# Editing a nanobody against a bacterial monooxygenase

The target was an antibiotic biosynthesis monooxygenase from an Acidobacteriota bacterium, possibly one domain of a larger protein. Its site spanned helices, strands and loops, mixing hydrophobic side chains with many glutamates and a few arginines.

Target sequence: MFIVLYRWRVNSNLEQQFIENWLARTTYFLEKYDSLGSRLHRGSDGIWYSYAQWKSAEQREEAFESELNKISEARQKMQEAIEESLPEIQLETVSDFLILP

Starting nanobody: QVQLVESGGGSVQAGGSLRLSCAASGSLSSIQGLGWFRQAPGKEREGVAALNTYFGSTYYANSVKGRFTVSLDNAKNTVYLQMNSLKPEDTALYYCAAGRSWSKSGSFLSRADYWGQGTQVTVSA

The two are predicted to dock like this:
Amino acid sequence: MFIVLYRWRVNSNLEQQFIENWLARTTYFLEKYDSLGSRLHRGSDGIWYSYAQWKSAEQREEAFESELNKISEARQKMQEAIEESLPEIQLETVSDFLILP
Amino acid sequence: QVQLVESGGGSVQAGGSLRLSCAASGSLSSIQGLGWFRQAPGKEREGVAALNTYFGSTYYANSVKGRFTVSLDNAKNTVYLQMNSLKPEDTALYYCAAGRSWSKSGSFLSRADYWGQGTQVTVSA
């Protein structure tokens, strides 16, 4: 599996807007490109993290190239809440022992 | 790795127009910003225009607002700078740049991770 860890500083006054529009964008990618889902986290270091899962790096690359420069309300409202977007961290799953609830 | 190749520079008279092109290739999915910088002889390099590739927002230096337009052709992975109403003070070496980060404060300019070789623009009075 291919994982991307996104890292953001979010405006504290716009956290609900960020969460709602993050969910809208995540749902869009799941439905249109068959991504493997994502999870949003608030880090103790003050950074927001999104763990996004894809079948492969190639699948993600195609999806993002197809969406480049496309504008939507969800993308714009999510951007309004983001003060800083740090470089993404790309991960390859080596071993998986997650227990689902 | 990202590679950036500029083209479209040249000489033009004041009031004229030019369109610069920057073909981007390589690992583009991690790129959050594409943009243009310029450096005139004896001056510091300055940001001209940039486009956020995730959200589509654009930024322009005050000196070029209303005259320059940045755009992206997704099918060709090519960012353009349309420069209209050119002035002699626009004479510079123009660089395409790409970044893996983005900031509302404008610090994305200090975080450009990839640079082209530059294309010369000369504007005669």

Every structure and outcome here came from computation, and none was measured. Residues are numbered sequentially along each chain, without an antibody numbering scheme. Each round edited the running best nanobody, whose three binding loops are called CDR1, CDR2 and CDR3.

## CDR1, CDR2 and the target from Q79 to E88

Round 1 made S30→Y in CDR1, where the serine lay against target E88. The variant was superior by the score and became the running best. Y30 still rested on E88, while binder S29 lost its hydrogen bonds to target E61. The ring may have covered enough extra surface to offset that loss.

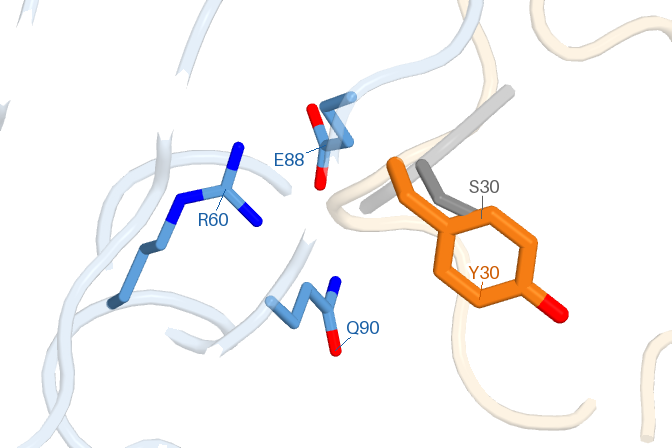
S30→Y is shown with the old side chain in gray, the new one in orange, and target R60, E88 and Q90 in blue. The close-ups each come from a single predicted structure, whose polar contacts are dashed; the discussion ignores those that don't recur across predictions.

Round 2 tried T53→Y + S57→L in CDR2. The threonine had grazed target L68, and the serine had hydrogen-bonded to target Q79. By the score, the pair was far inferior. The nanobody could not be placed reliably, perhaps because of crowding, though neither larger side chain could be singled out.

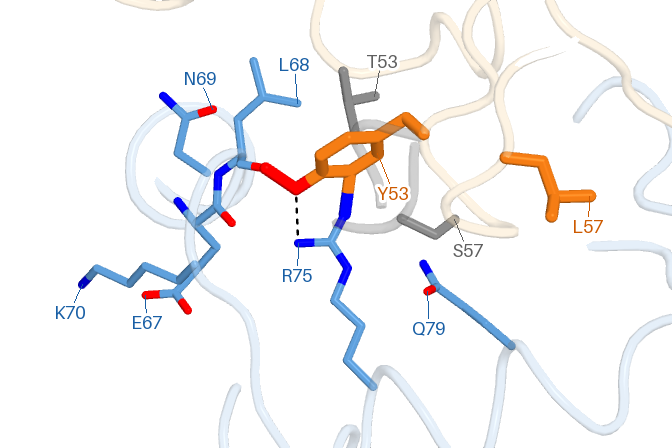
T53→Y + S57→L appears with target L68, N69, R75 and Q79.

In round 3, Q32→E altered a CDR1 residue that hydrogen-bonded to target S85 and the backbone of L86. The result was far inferior, and no dependable binding arrangement emerged. Glutamate resembles glutamine in shape, but lacks its hydrogen-bond donor and adds a negative charge, both probably unwelcome beside this acidic stretch.

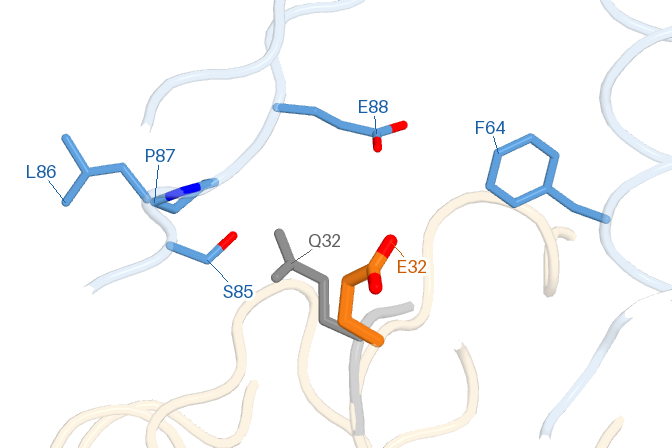
The Q32→E variant is laid onto the earlier pose, beside target S85, L86 and E88.

Round 4 made S57→G, removing the hydroxyl that bonded to target Q79. This proved superior by the score and was carried forward. G57 only brushed target N69 and I71, while binder S27 gained a hydrogen bond to target E61. Glycine's small size and backbone freedom may have let CDR2 settle more comfortably.

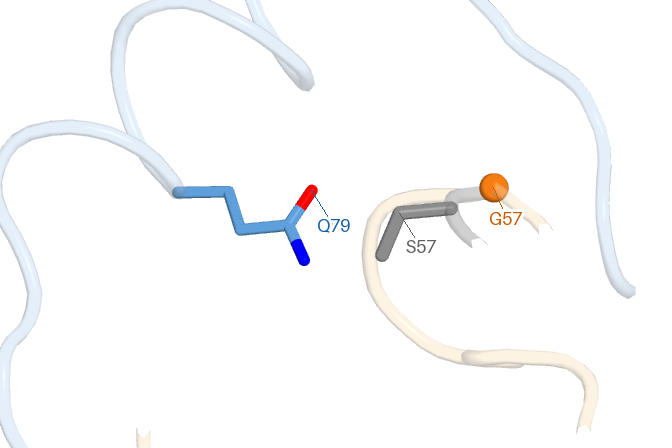
S57→G is drawn with target Q79.

## Contacts with target E61, Q79 and P87

Round 5 combined S27→N + Y59→R, replacing a CDR1 serine hydrogen-bonded to target E61 and a CDR2 tyrosine hydrogen-bonded to target Q79. The combination scored as far inferior. Neither replacement held a lasting contact, and binder N74 lost its bond to the backbone of target L68. The missing bonds probably mattered, but either edit could have been responsible.

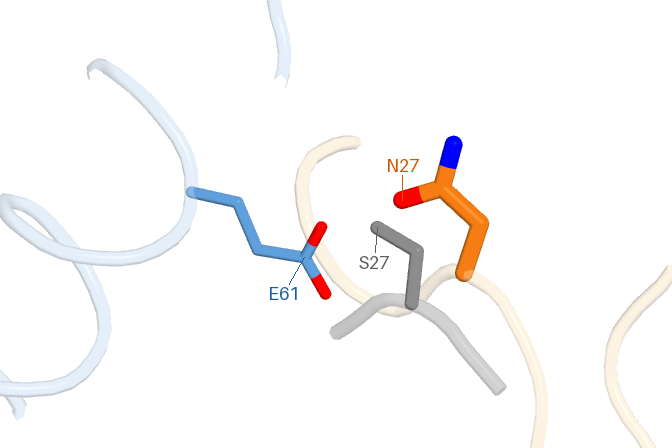
S27→N is shown beside target E61.

Round 6 moved to CDR3 with R100→S, at an arginine resting against target P87. It was far inferior to the running best. Serine still touched P87, but binder S27 and N74 lost their hydrogen bonds to target E61 and L68, respectively. Arginine's length, or its charge near an acidic surface, may have steadied the whole nanobody.

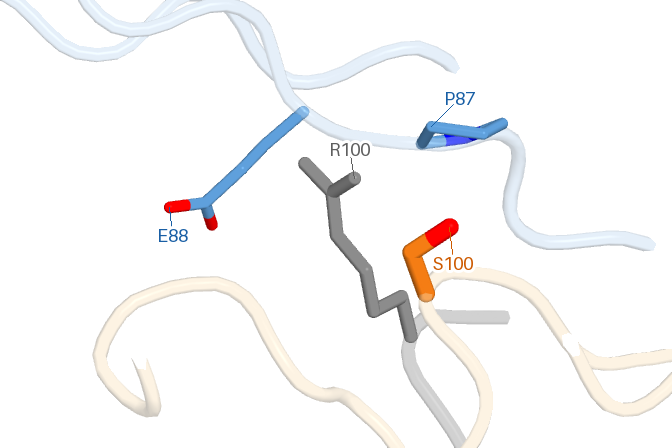
R100→S appears with target P87 and E88.

## CDR2 and the target's helices and loops

Round 7 introduced F55→L in CDR2, where the ring nestled among target R25, R75, M78, Q79 and I82. By the score, leucine was inferior. It kept those neighbors except I82. Binder N52 gained a hydrogen bond to target Q79, and binder Y54 gained contacts with target R25 but lost its bond to E88. Leucine probably filled the patch less completely than the broad ring.

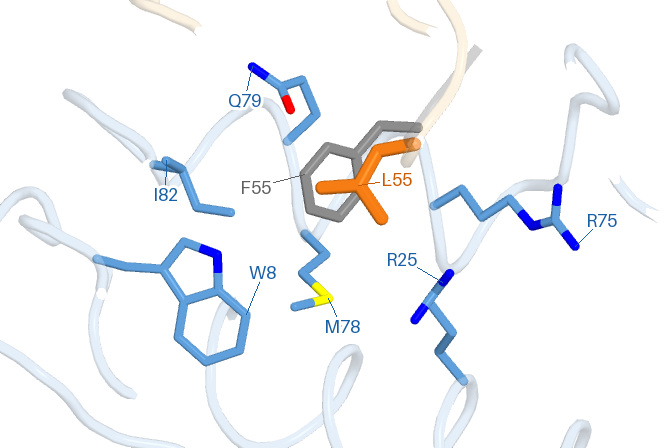
F55→L is shown among target W8, R25, R75, M78, Q79 and I82.

In round 8, L51→N replaced a CDR2 leucine that leaned on target N69. The variant was far inferior. Asparagine scarcely reached N69, although binder L72 now met it. Binder S27 lost its bond to target E61, and the backbone of binder Y54 lost its bond to target R25. Leucine's hydrophobic bulk may have supported the shape of CDR2.

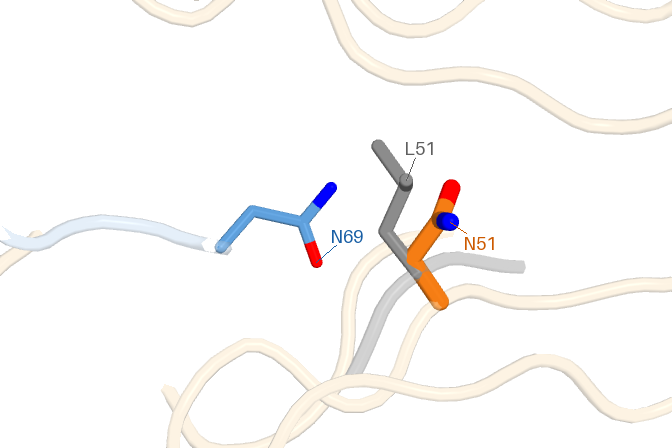
L51→N is drawn with target N69.

Round 9 paired T53→E + F55→Y. The threonine lay against target L68 and shared a backbone hydrogen bond with N69, while the phenylalanine occupied the patch around target M78. This design came out far inferior by the score, with no trustworthy placement. A charge beside L68 or a hydroxyl in the patch could each have been costly to bury.

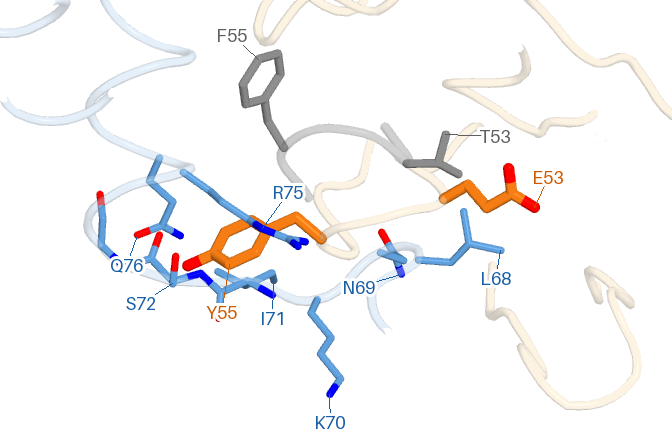
The T53→E + F55→Y variant is laid onto the earlier pose, with target L68, N69 and R75.

Round 10 tested F55→M + G57→Q, changing the same ring and the glycine that skimmed target N69 and I71. The outcome was far inferior. M55 retained only target Q79, and Q57 found no steady partner. Binder T53 left target L68, and binder Y54 exchanged target Y6 and R25 for Q79. Losing the ring, adding bulk at 57, or both had apparently displaced the loop.

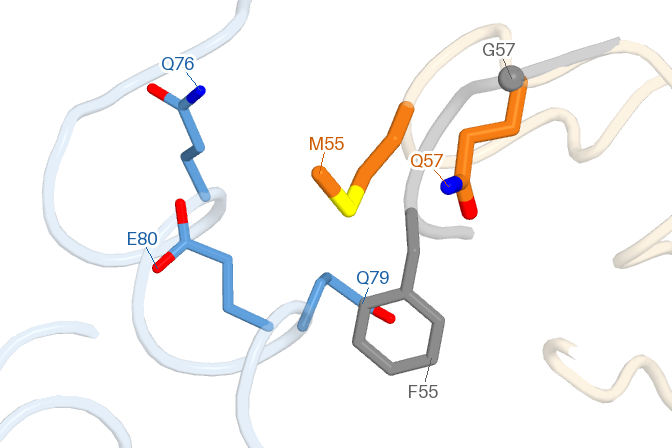
F55→M + G57→Q is shown with the old binder laid onto the new pose, near target Q76, Q79 and E80.

## CDR1 and CDR2 along the target from R60 to Q79

Round 11 made S29→N in CDR1. In the running best, this serine touched and hydrogen-bonded to target E61. The score placed the edit as inferior. N29 instead made a backbone hydrogen bond to target R60. Binder Y54 gained one to target R75, while binder N74 lost its bond to target L68. The shorter serine probably fitted E61 better.

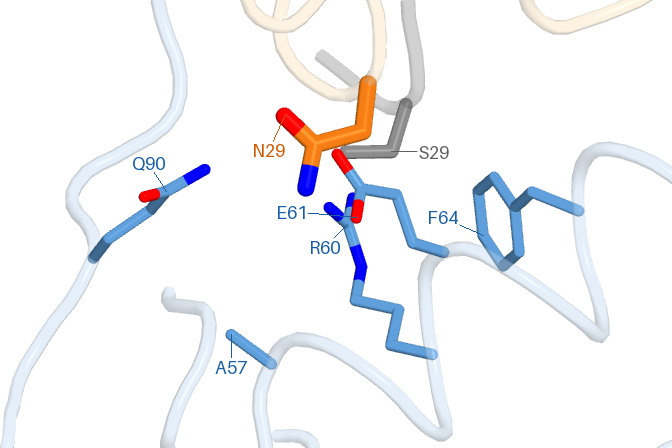
S29→N appears with target R60, E61 and F64.

In round 12, G56→M changed a CDR2 glycine in faint contact with target N69, K70, I71 and Q79. Methionine was far inferior, and the complex could not be modelled with confidence. There may have been no room for a side chain, or the turn may have needed glycine's flexibility.

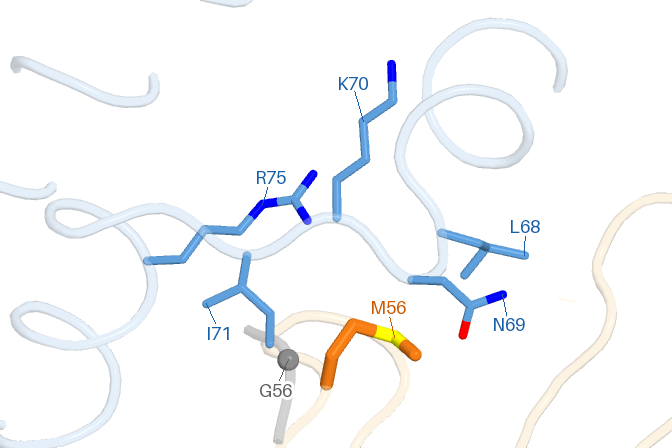
G56→M is drawn with target L68, N69, K70, I71 and R75.

Round 13 brought Y54→R + G99→S. The CDR2 tyrosine touched target Y6, hydrogen-bonded to E88 and bonded through its backbone to R25, whereas the CDR3 glycine had no regular target contact. The pair was superior by the score, and both edits were kept. R54 lay against target F64 and formed a salt bridge with E88, despite the nearby positive charges of target R25 and R60. S99 still had no steady partner, and binder L72 gained contact with target N69. The salt bridge was a plausible source of the gain, but neither edit was tested alone.

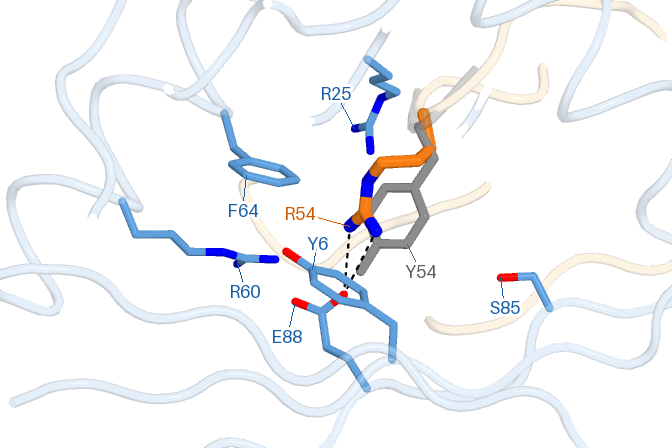
Y54→R is shown among target Y6, R25, R60, F64 and E88.

Round 14 tried R54→F + G57→S, replacing the arginine paired with target E88 and a glycine that by then had no stable contact. The design scored as far inferior and had no reliable placement. Phenylalanine cannot form a salt bridge, and serine had already fared worse than glycine at 57, so both edits may have contributed.

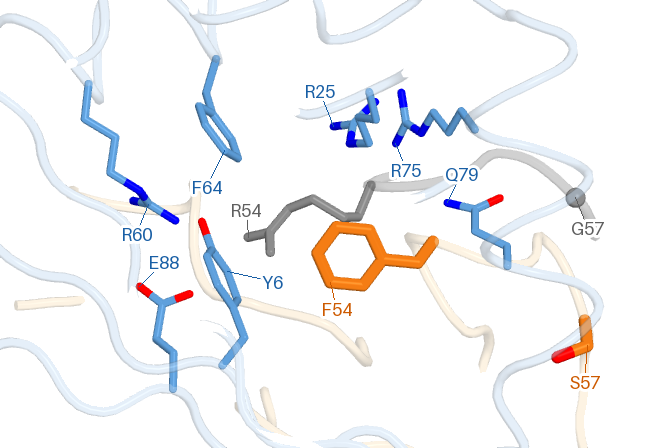
R54→F + G57→S appears with target R25, F64, Q79 and E88.

Round 15 made R54→L alone, at the arginine touching target F64 and E88. By the score it was far inferior. Leucine instead met target Q79 and made a backbone hydrogen bond to R75. Binder T53 lost its backbone bond with target N69, and binder F55 lost contact with target R75. Position 54 seemed to need a polar tip that could reach E88, which both tyrosine and arginine had supplied.

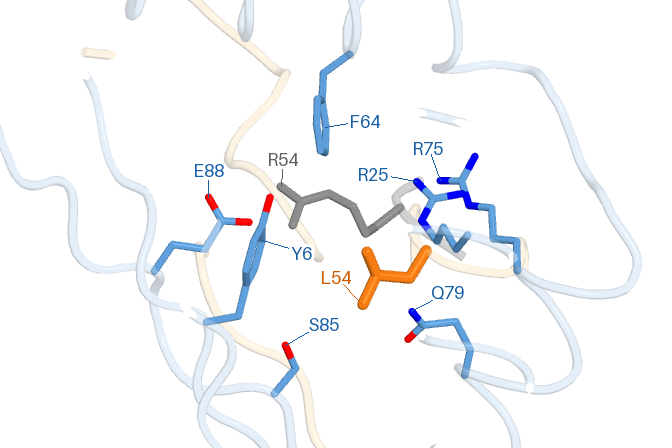
R54→L is drawn with target F64, R75, Q79 and E88.

In round 16, L28→P changed a CDR1 leucine that lightly touched target E65 and L68. Proline was inferior to the running best. It sat against E65, while binder S29 gained contact with target F64 and lost its backbone bond to R60. Proline's rigid backbone may have shifted its neighbor unfavorably.

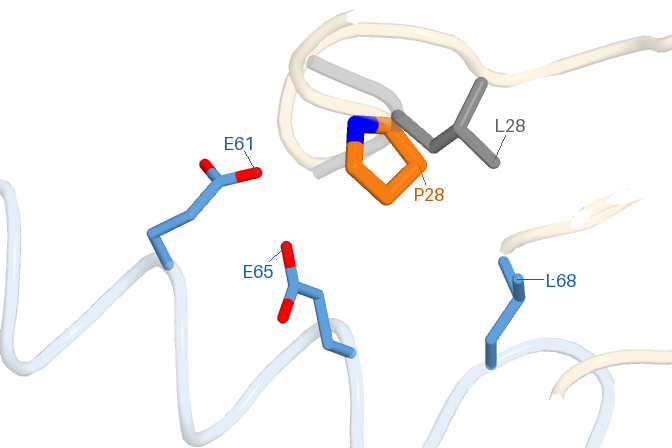
L28→P is shown with target E61, E65 and L68.

## CDR3 and the target from E80 to E88

Round 17 combined R100→K + S101→T. The arginine touched target P87 and hydrogen-bonded to the backbone of E88, and the serine lay against target L86 and P87. The pair was inferior by the score. Both positions kept their packing and binder N74 gained contact with target L68, but the bond to E88 disappeared. Lysine may have been unable to copy arginine's bonding geometry, though an effect of threonine could not be excluded.

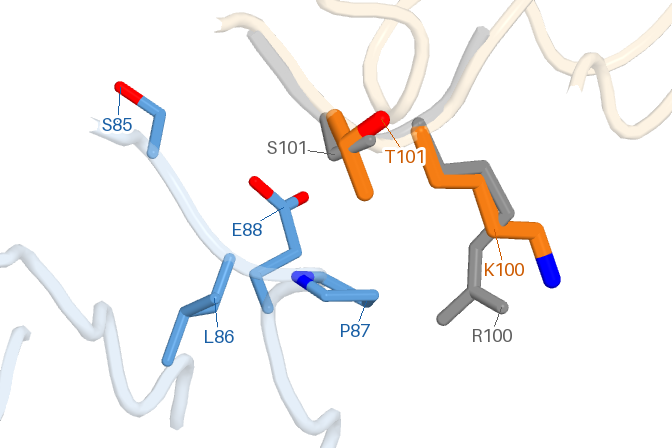
R100→K + S101→T appears with target S85, L86, P87 and E88.

Round 18 made K104→Y. The lysine lay against target E80 and E83, hydrogen-bonded to both backbones and formed a salt bridge with E83. Tyrosine proved far inferior. It touched target Q79, I82 and E83 and preserved the backbone bond with E83, but the salt bridge and the bond to E80 were gone. Binder R54 also moved away from the like charge of target R25. Neither that relief nor the aromatic packing appeared to make up for the lost charge pairing.

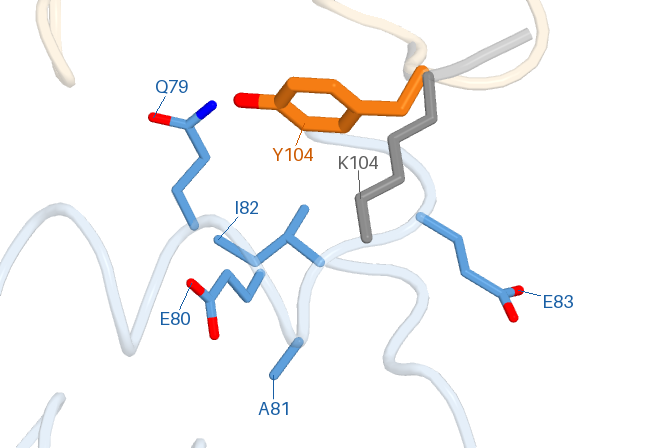
K104→Y is drawn with target Q79, E80, I82 and E83.

## The whole interface

The overall best design came from round 13 and carried S30→Y + Y54→R + S57→G + G99→S. It was far superior to the start by the score, and its interface was predicted with confidence.

Final nanobody: QVQLVESGGGSVQAGGSLRLSCAASGSLSYIQGLGWFRQAPGKEREGVAALNTRFGGTYYANSVKGRFTVSLDNAKNTVYLQMNSLKPEDTALYYCAASRSWSKSGSFLSRADYWGQGTQVTVSA

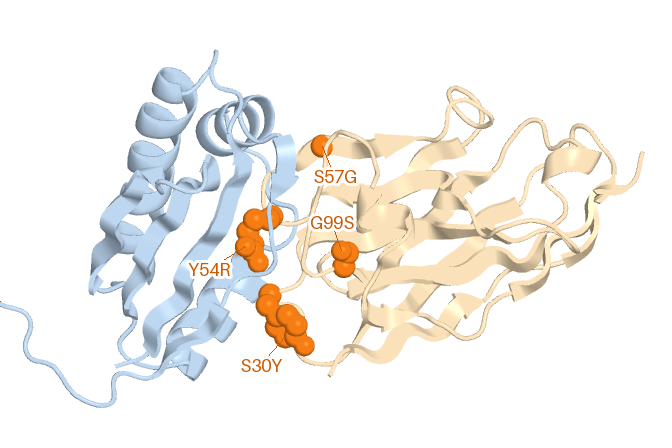
The final complex shows the target in pale blue and the binder in pale orange, with side chains that differ from the start as orange spheres.

Against this target, the predictions favored positive side chains along the acidic stretch: binder R54 paired with target E88, K104 paired with target E83, and R100 beside target P87. They also favored phenylalanine at binder position 55, filling the patch around target M78 and I82, with leucine at 51 and glycines at 56 and 57. In CDR1, they preferred tyrosine at 30 against target E88, glutamine at 32 bonding to target S85 and L86, and serine at 29 near target E61. Binder S27 and T53 contributed hydrogen bonds too, but were only edited in pairs.

For predicted binding, the changes to avoid were added bulk at binder positions 56 and 57, a purely hydrophobic side chain at 54, a negative charge at 32, proline at 28, and removal of the positive charges at 100 and 104.